The antibody covered a mixed surface on its target, a HicB-like antitoxin domain protein from Bacillaceae. Its heavy chain (HC) lay mainly along a helix bearing acidic residues, a small hydrophobic patch and an arginine, while its light chain (LC) spread over the neighboring strands and loops and also reached the helix.

Target sequence: MPMYKFYAMIDREKLDGTGHYMVSFPDVENCFTYGEDMQEAVSNAHDALRELLIVEEQRGKGIPKASKLPDLVLKQGASYVLIEVNTDVKREAV

Starting Fv: VH: QVQLQESGPGLVKPSETLSLTCAVSGYSISGLSSLGWIRQPPGKGLEWIGSIFLTGSTSYNPSLKSRVTISVDTSKNQFSLKLSSVTAADTAVYYCAGRELDDVDPLNWGQGTLVTVSS VL: QSVLTQPPSVSAAPGQKVTISCSGSSSFIGYQYVSWYQQLPGTAPKRLIYDNSERPSGIPDRFSGSKSGTSATLGITGLQTGDEADYYCGTDFSARKNVFGGGTKLEIK

Folding the sequences together gives this model.
């Protein structure tokens, strides 16, 4: 089944007076999350990307092309993590 | 055509659990990509409480996360909110909402139900 | 303190136009689609705009939405007295982390 790999950009930013690791995807519009530490941010990045791509596949929309790391415009101070997801889903629970 | 309707007790005592149900009619709950709860204290703005996704994964507002549970009962075409250990600060109108999985207009929210937390 | 900033109020005369701004960080406006909600007094919020600029069925084209950078804008033309309401920007439930602006009261004078 479809496997996708996209870089997440993870950047530390204040949220409501606390520091959070904010997650966006340079190649994937409307895909955003955050975590209290890097491990949580990466885990949340996986879930956010997977759920967005499942919806985009169901709607028959084109999936964005993933950039390779050298082709990204990097933000100073941010971490870039390759996130791999499988859009296989059972529609048994919501 | 598609409707969401909140239900549950309008009065909850402090320290107890607020429990609400959202019934979905005119559409299968399995056809929604996400389901969520929002609240609005009287005279105040909107606050997202949390969501549940078609994957079964949940995401909660960090300020409420320790007290919130959202779940789905597909056989009843319903989903629910439980908010534990309530105080007067939890008095609000509670709304349910969802987003379709297919390429149609997003659903409007439910009508809302006022829940008052008082002795 | 909302992470999305809206003016507390705006006012205009019937027949005129108004814009309502919604600004935030790259994390909330720049990376997510924006929706707009109308809340008439004593009623539930109604979705006016979704996915930055799309109108649900039944919403007249005098309501418009746009997003540029870290700012989103709701435009309303041909103002009517029935447009007097609170207007919120925010995300919808396609997002895993949802936020709302603090709301803007529109007064028709």
């Amino acid at each position: 089944m479809p496997m996708y790999k996209f870089y997440a950009m993870i950047d530390r930013e204040k949220l409501d007076g606390t520091g959070h690791y904010m997650v966006s995807f340079p190649d994937v519009e409307n895909c955003f999350t955050y975590g209290e530490d890097m491990q949580e941010a990466v885990s949340n990045a996986h879930d956010a990307l997977r759920e967005l791509l499942i919806v985009e596949e169901q709607r028959g929309k084109g999936i964005p092309k993933a950039s390779k790391l050298p082709d990204l415009v990097l933000k100073q101070g941010a971490s870039y993590v390759l996130i791999e997801v499988n859009t296989d889903v059972k529609r048994e629970a919501v | 055509q598609v409707q969401l309707q909140e239900s549950g007790p309008g009065l909850v005592k402090p320290s107890e659990t607020l429990s609400l149900t959202c019934a979905v009619s005119g559409y299968s709950i399995s056809g929604l990509s996400s389901l969520g709860w929002i609240r609005q204290p009287p005279g105040k703005g909107l606050e997202w409480i949390g969501s549940i996704f078609l994957t079964g994964s949940t995401s909660y507002n960090p300020s409420l996360k320790s007290r919130v549970t959202i779940s789905v009962d597909t056989s009843k075409n319903q989903f629910s909110l439980k908010l534990s250990s309530v105080t007067a600060a939890d008095t609000a109108v509670y709304y349910c909402a969802g987003r379709e999985l297919d390429d149609v207009d997003p659903l409007n929210w439910g009508q809302g139900t006022l829940v008052t937390v008082s002795s | 303190q909302s992470v999305l900033t809206q003016p507390p109020s705006v006012s205009a005369a019937p027949g005129q136009k108004v814009t309502i701004s919604c600004s935030g960080s790259s994390s909330f406006i720049g990376y997510q689609y924006v929706s707009w909600y109308q809340q008439l007094p004593g009623t539930a919020p109604k979705r006016l705009i979704y996915d930055n600029s799309e109108r649900p069925s039944g919403i007249p084209d005098r309501f418009s939405g746009s997003k540029s950078g870290t700012s989103a804008t709701l435009g309303i033309t041909g103002l009517q007295t029935g447009d007097e309401a609170d207007y919120y920007c925010g995300t919808d439930f396609s997002a895993r982390k949802n936020v709302f602006g603090g709301g803007t009261k529109l007064e028709i004078k």

Every structure and outcome described here was computed, and none was measured. Numbering runs sequentially along each chain and follows no antibody scheme. Binder residues always carry HC or LC, and unprefixed residues belong to the target. Each mutant was made from the best design so far and compared with it.

## Mutant 1: HC S30G

HC S30, in CDR-H1, only grazed the target's R91 and V94. With glycine there, predicted binding was reduced. The new residue made a backbone hydrogen bond to R91, but elsewhere the salt bridge from HC K65 to E40 disappeared. Glycine may have loosened the loop, although the local contacts did not explain the result.

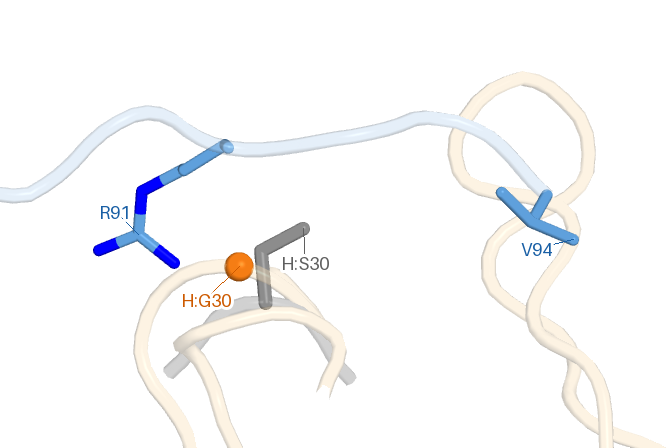
HC S30G beside R91 and V94, with the old side chain in gray, the new in orange and target residues in blue. The close-ups each come from a single predicted structure, whose polar contacts are dashed; some don't hold up in repeat predictions, and the text doesn't count them.

## Mutant 2: HC S33G + HC I52L + HC E100Q

HC S33 brushed V55, HC I52 had no steady contact, and HC E100 made a backbone hydrogen bond to R59. The mutant came out behind in the prediction. HC G33 and HC L52 had no steady partners, and HC Q100 lost the hydrogen bond. Removing a negative charge near R59 may have hurt, but no change was isolated.

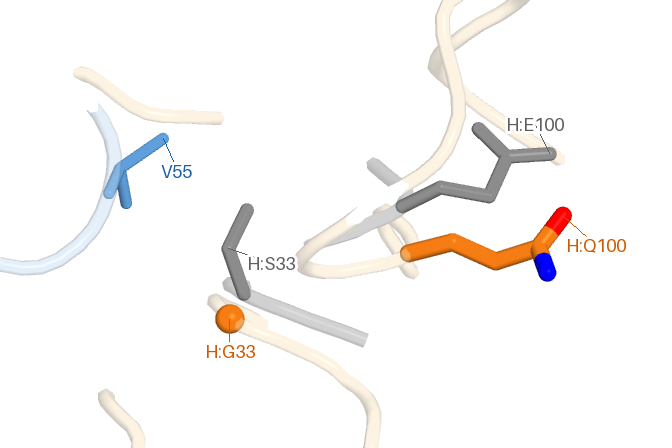
HC E100Q and HC S33G, shown with target V55.

## Mutant 3: HC R99L + LC Y33Q + LC N52R

HC R99 sat near the like-charged R59. LC Y33 lay against E29 and N30, and LC N52 just reached E29. Together the changes were predicted to weaken binding. E29 gained a hydrogen bond from LC Q33 and a salt bridge from LC R52, but the antibody shifted and lost contacts at I54, R59 and F32. Those losses may have outweighed the new bonds.

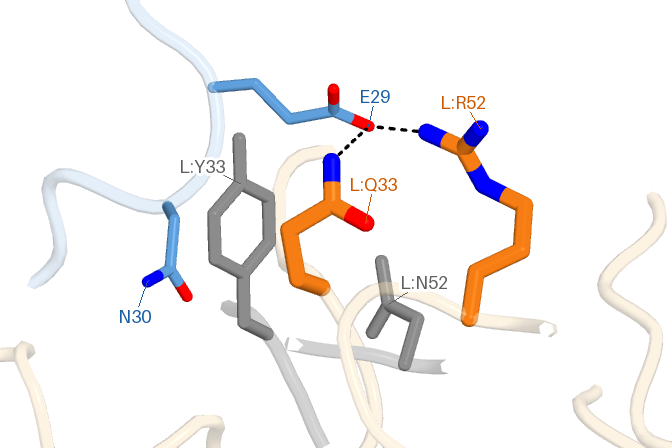
LC Y33Q and LC N52R near target E29 and N30.

## Mutant 4: HC S57A + LC F28P + LC Y31F

HC S57 skimmed D47 and E51, LC F28 nestled against L15, M22 and F32, and LC Y31 rested on S24 and F32. Predicted affinity was lower. LC F31 kept the tyrosine's contacts and HC A57 stayed marginal, but LC P28 retained only F32. Nearby, HC T55 lost its hydrogen bond to E51, so the cost could have arisen in either chain.

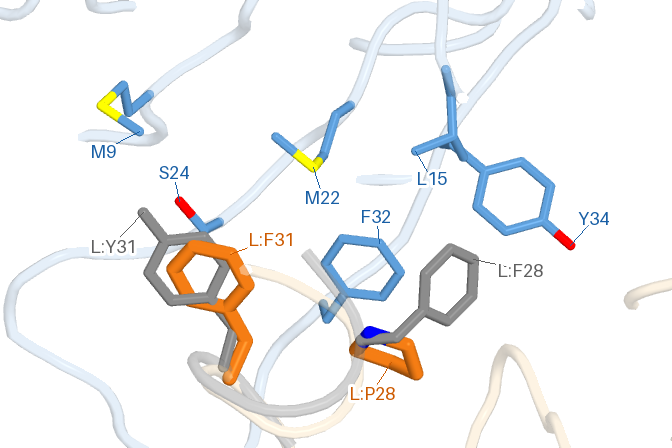
LC Y31F and LC F28P with target L15, M22, S24 and F32.

## Mutant 5: HC R99F

This change alone replaced the CDR-H3 arginine that lay close to R59. Predicted binding was reduced. HC F99 hardly reached R59, while HC L101 lost its packing against Q58 and HC D103 its packing against R59. The charge repulsion was gone, but a bulky hydrophobic ring probably unsettled the loop.

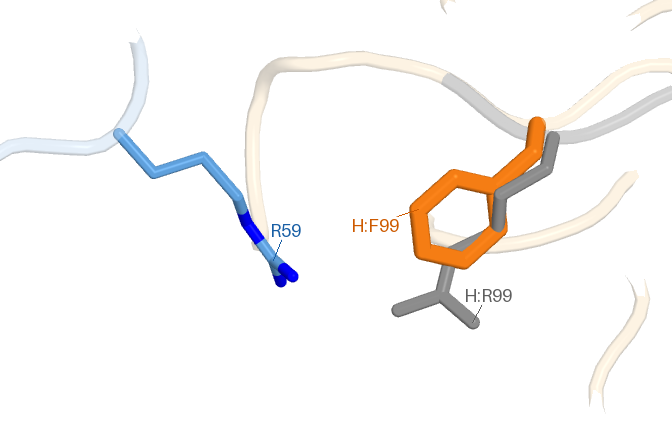
HC R99F next to target R59.

## Mutant 6: HC F53Y

HC F53, in CDR-H2, leaned on E51 in the helix. Adding a hydroxyl was predicted to weaken binding. The tyrosine kept that contact and HC S57 gained a hydrogen bond to E51, while the light chain lost packing at L15 and D47. Nothing at the changed position accounted for the decline.

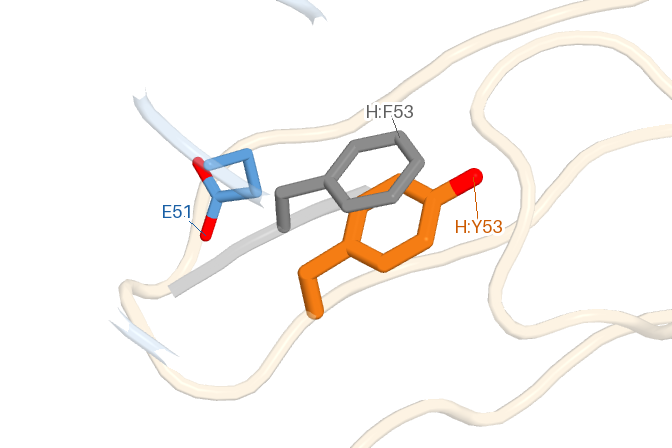
HC F53Y against target E51.

## Mutant 7: HC G31S + HC L32F + HC L54F

HC G31 grazed R91, HC L32 had no steady partner, and HC L54 sat on I54. This combination fell behind in the prediction. HC F54 covered both I54 and V55, but neither new CDR-H1 residue engaged the target, and contacts at Q58, F32 and L15 were lost. The added bulk may have altered the fit elsewhere.

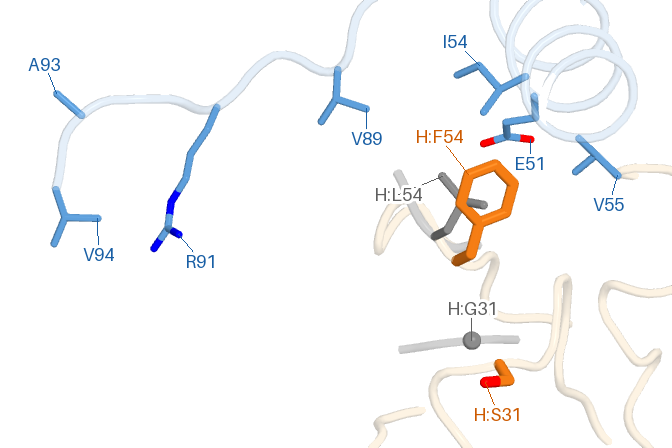
HC L54F and HC G31S with target I54, V55 and R91.

## Mutant 8: HC L101E

HC L101, in CDR-H3, fitted against V55 and Q58 and made a backbone hydrogen bond to R59. Glutamate gave a lower predicted affinity. It kept only a glancing contact with R59, and neighboring HC E100 lost its own backbone bond to that residue. A carboxylate is costly to bury against valine, so the leucine probably served as the loop's hydrophobic anchor.

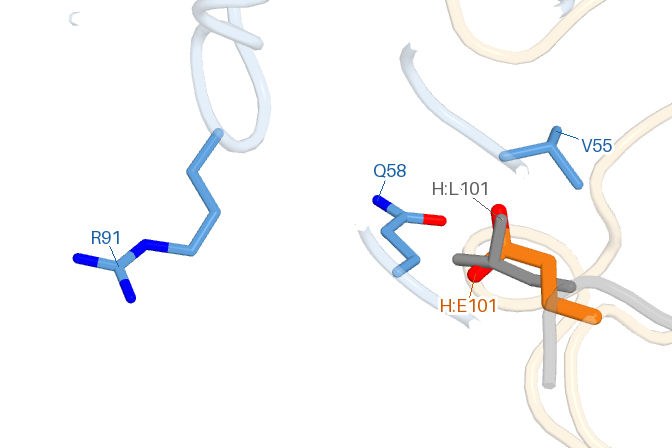
HC L101E with target V55, Q58 and R91.

## Mutant 9: HC F53W + HC L54F + LC Y33W

HC F53 touched E51, HC L54 touched I54, and LC Y33 lay on E29 and N30. Enlarging all three sharply reduced predicted binding. Each new ring kept or extended the local contacts, yet the antibody moved, and the light chain lost packing at F32, L15 and D47. The combined bulk likely did not fit the original orientation.

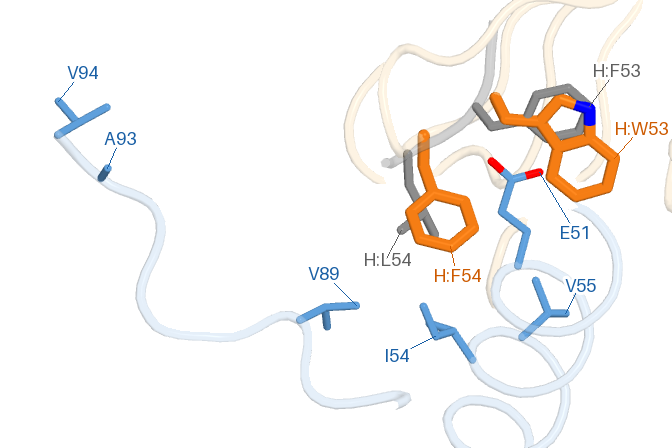
HC L54F and HC F53W near target E51, I54 and V55.

## Mutant 10: HC F53D + HC L101G + LC S27T

HC F53 rested on E51, HC L101 on V55 and Q58, and LC S27 touched F32 and hydrogen-bonded to E13. The mutant came out far behind in the prediction. It could not be placed reliably on the target, so its contacts were unknown. Putting an acid beside E51 and removing the leucine side chain were both plausible causes.

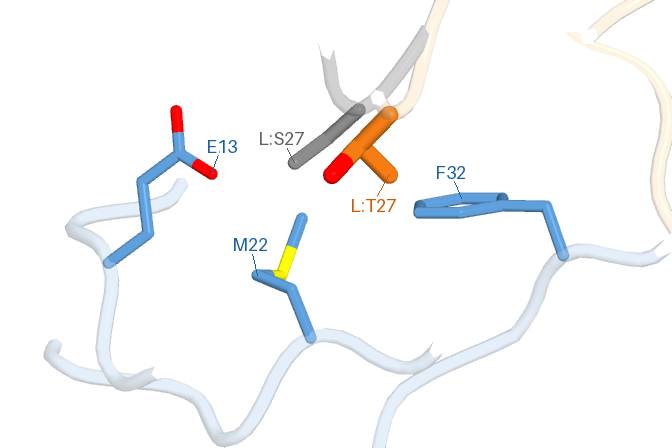
LC S27T laid onto the earlier design's pose, with target E13, M22 and F32.

## Mutant 11: HC R99Q

The starting Fv was still the best design so far, with HC R99 close to the positive charge of R59. With glutamine, predicted binding was improved, and the change was carried forward. HC Q99 only brushed R59, and HC V104 replaced HC D103 in packing against it. Relief of repulsion was the likely benefit, but phenylalanine had also removed the charge without helping, as had leucine alongside other changes. The position seemed to suit a neutral side chain that remained polar.

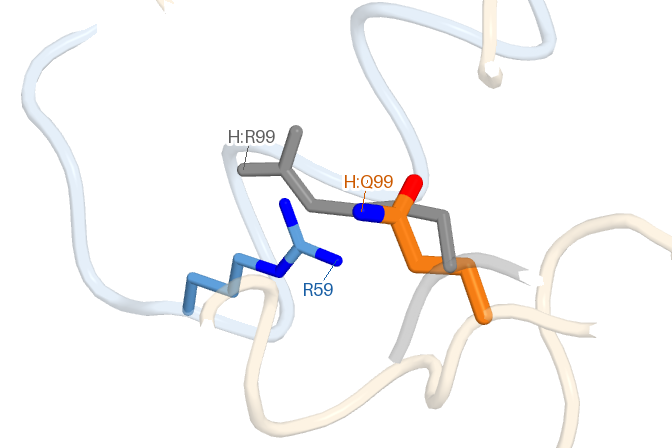
HC R99Q beside target R59.

## Mutant 12: LC F28P

In the new background, LC F28 of CDR-L1 lay against L15 and F32. Predicted binding was essentially unchanged by proline, and the phenylalanine stayed. LC P28 made no steady contact, and LC S27 lost its hydrogen bond to E13. This edge of the interface apparently contributed little, or a stiffer loop offset the losses.

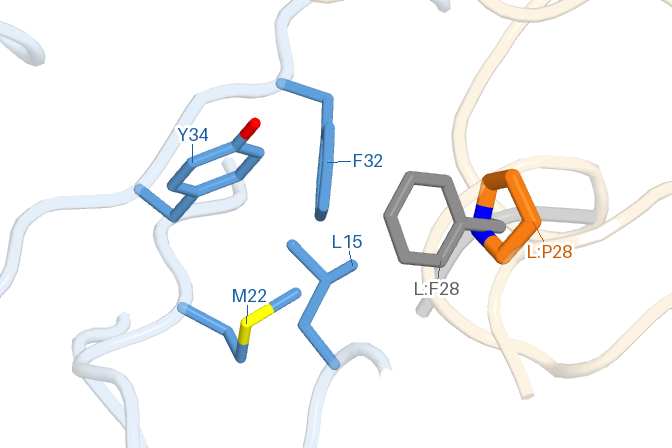
LC F28P with target L15, M22, F32 and Y34.

## Mutant 13: HC D102R + LC Y31R + LC R96F

HC D102 skimmed Q58 and R59. LC Y31 rested on S24 and F32, its backbone bonded to that of N30, and LC R96, in CDR-L3, lay across D47 and A48 with a salt bridge to E51. Predicted affinity was higher, and all three changes were kept.

HC R102 hydrogen-bonded to Q58, LC R31 retained only S24, and LC F96 covered N44, D47 and A48. Although E51 lost its salt bridge, it gained backbone hydrogen bonds from HC L54 and HC T55. The ring may have suited the surface around the small A48 while freeing E51 for CDR-H2, but the gain could not be assigned to any one change.

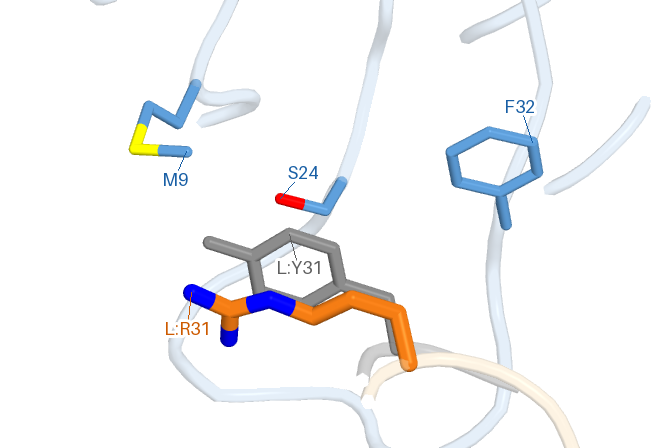
LC Y31R with target M9, S24 and F32.

## Mutant 14: LC R31M + LC Y33F + LC F96L

LC R31 touched S24, LC Y33 by now hydrogen-bonded to E29, and LC F96 lay over N44, D47 and A48. These changes were predicted to weaken binding and were dropped. LC M31 added packing against F32 and LC L96 against T33, but LC F33 lost the bond to E29, and both CDR-H2 backbone bonds to E51 vanished. Extra hydrophobic contact apparently did not repay the lost hydrogen bonds.

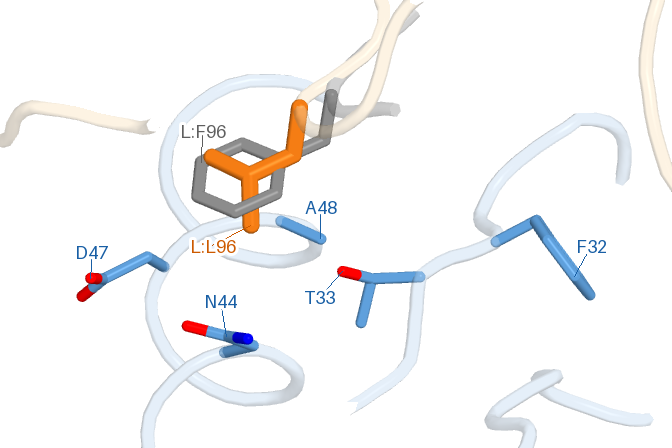
LC F96L with target F32, T33, N44, D47 and A48.

## Mutant 15: HC S57G

HC S57, marginal at the start, now touched D47 and hydrogen-bonded to E51. Glycine came out behind in the prediction, so serine remained. The side-chain bond was lost, along with the backbone bonds from HC L54 and HC T55 to E51. This suggested that the serine helped hold a larger network around the glutamate.

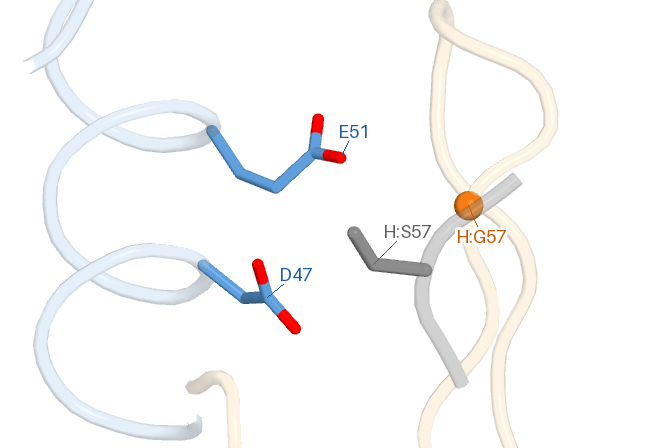
HC S57G near target D47 and E51.

## Mutant 16: LC K97L

LC K97, in CDR-L3, ran along the strand residues T33 and Y34. Leucine left predicted affinity about the same and was not adopted. It reached L15 and F32 as well, but HC K65 lost a salt bridge to E36 and LC Y33 its hydrogen bond to E29. The gains and losses may have canceled.

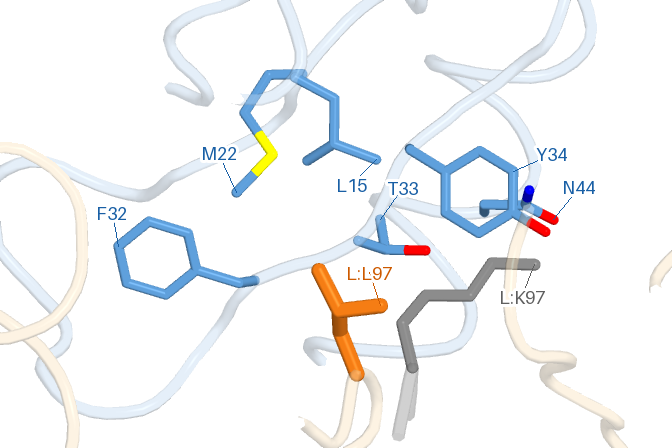
LC K97L with target L15, F32, T33 and Y34.

## Mutant 17: HC Y27S

HC Y27, in CDR-H1, made no steady contact with the target. Predicted binding was practically unchanged, and the tyrosine was retained. Serine found no partner either, as expected for a position outside the interface.

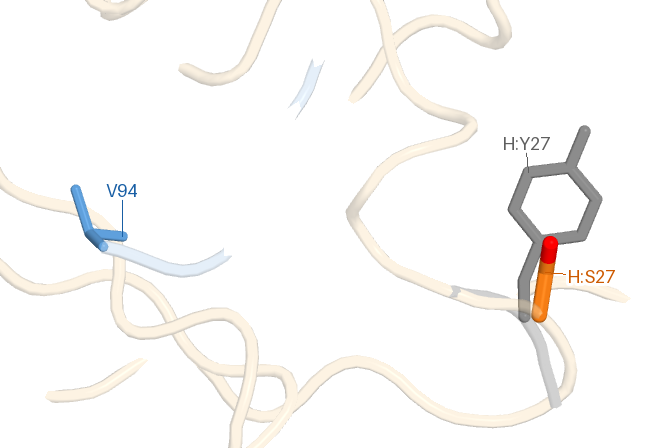
HC Y27S, shown with target V94.

## What the predictions favored

The best design overall was mutant 13, carrying HC R99Q + HC D102R + LC Y31R + LC R96F. Its predicted binding was greatly improved over the start, and its interface was modeled with confidence.

Final Fv: VH: QVQLQESGPGLVKPSETLSLTCAVSGYSISGLSSLGWIRQPPGKGLEWIGSIFLTGSTSYNPSLKSRVTISVDTSKNQFSLKLSSVTAADTAVYYCAGQELRDVDPLNWGQGTLVTVSS VL: QSVLTQPPSVSAAPGQKVTISCSGSSSFIGRQYVSWYQQLPGTAPKRLIYDNSERPSGIPDRFSGSKSGTSATLGITGLQTGDEADYYCGTDFSAFKNVFGGGTKLEIK

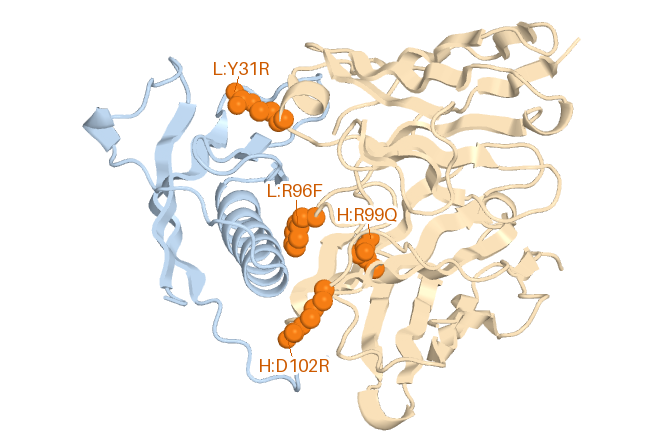
The whole final complex, with the target in pale blue, the binder in pale orange and side chains that differ from the start as orange spheres.

The clearest preferences lay along the target's helix. Around E51, the predictions favored hydrogen-bonding groups, supplied by HC T55, HC S57 and the CDR-H2 backbone, with phenylalanine at HC 53. Near V55, Q58 and R59, they favored hydrophobic leucine at HC 101 and neutral, polar glutamine at HC 99. Phenylalanine at LC 96 and arginines at HC 102 and LC 31 were favored as a set. On the strands and loops, LC Y33 offered both a ring for packing and a hydroxyl for E29, though it was never changed alone, while LC 28 tolerated proline and LC 97 leucine.

The predictions disfavored a positive charge or a hydrophobic ring at HC 99, an acid at HC 101, glycine at HC 30 or HC 57, and the enlargement of several contact residues at once. Added local contacts brought no predicted benefit when the antibody shifted or the hydrogen bonds around E51 came apart.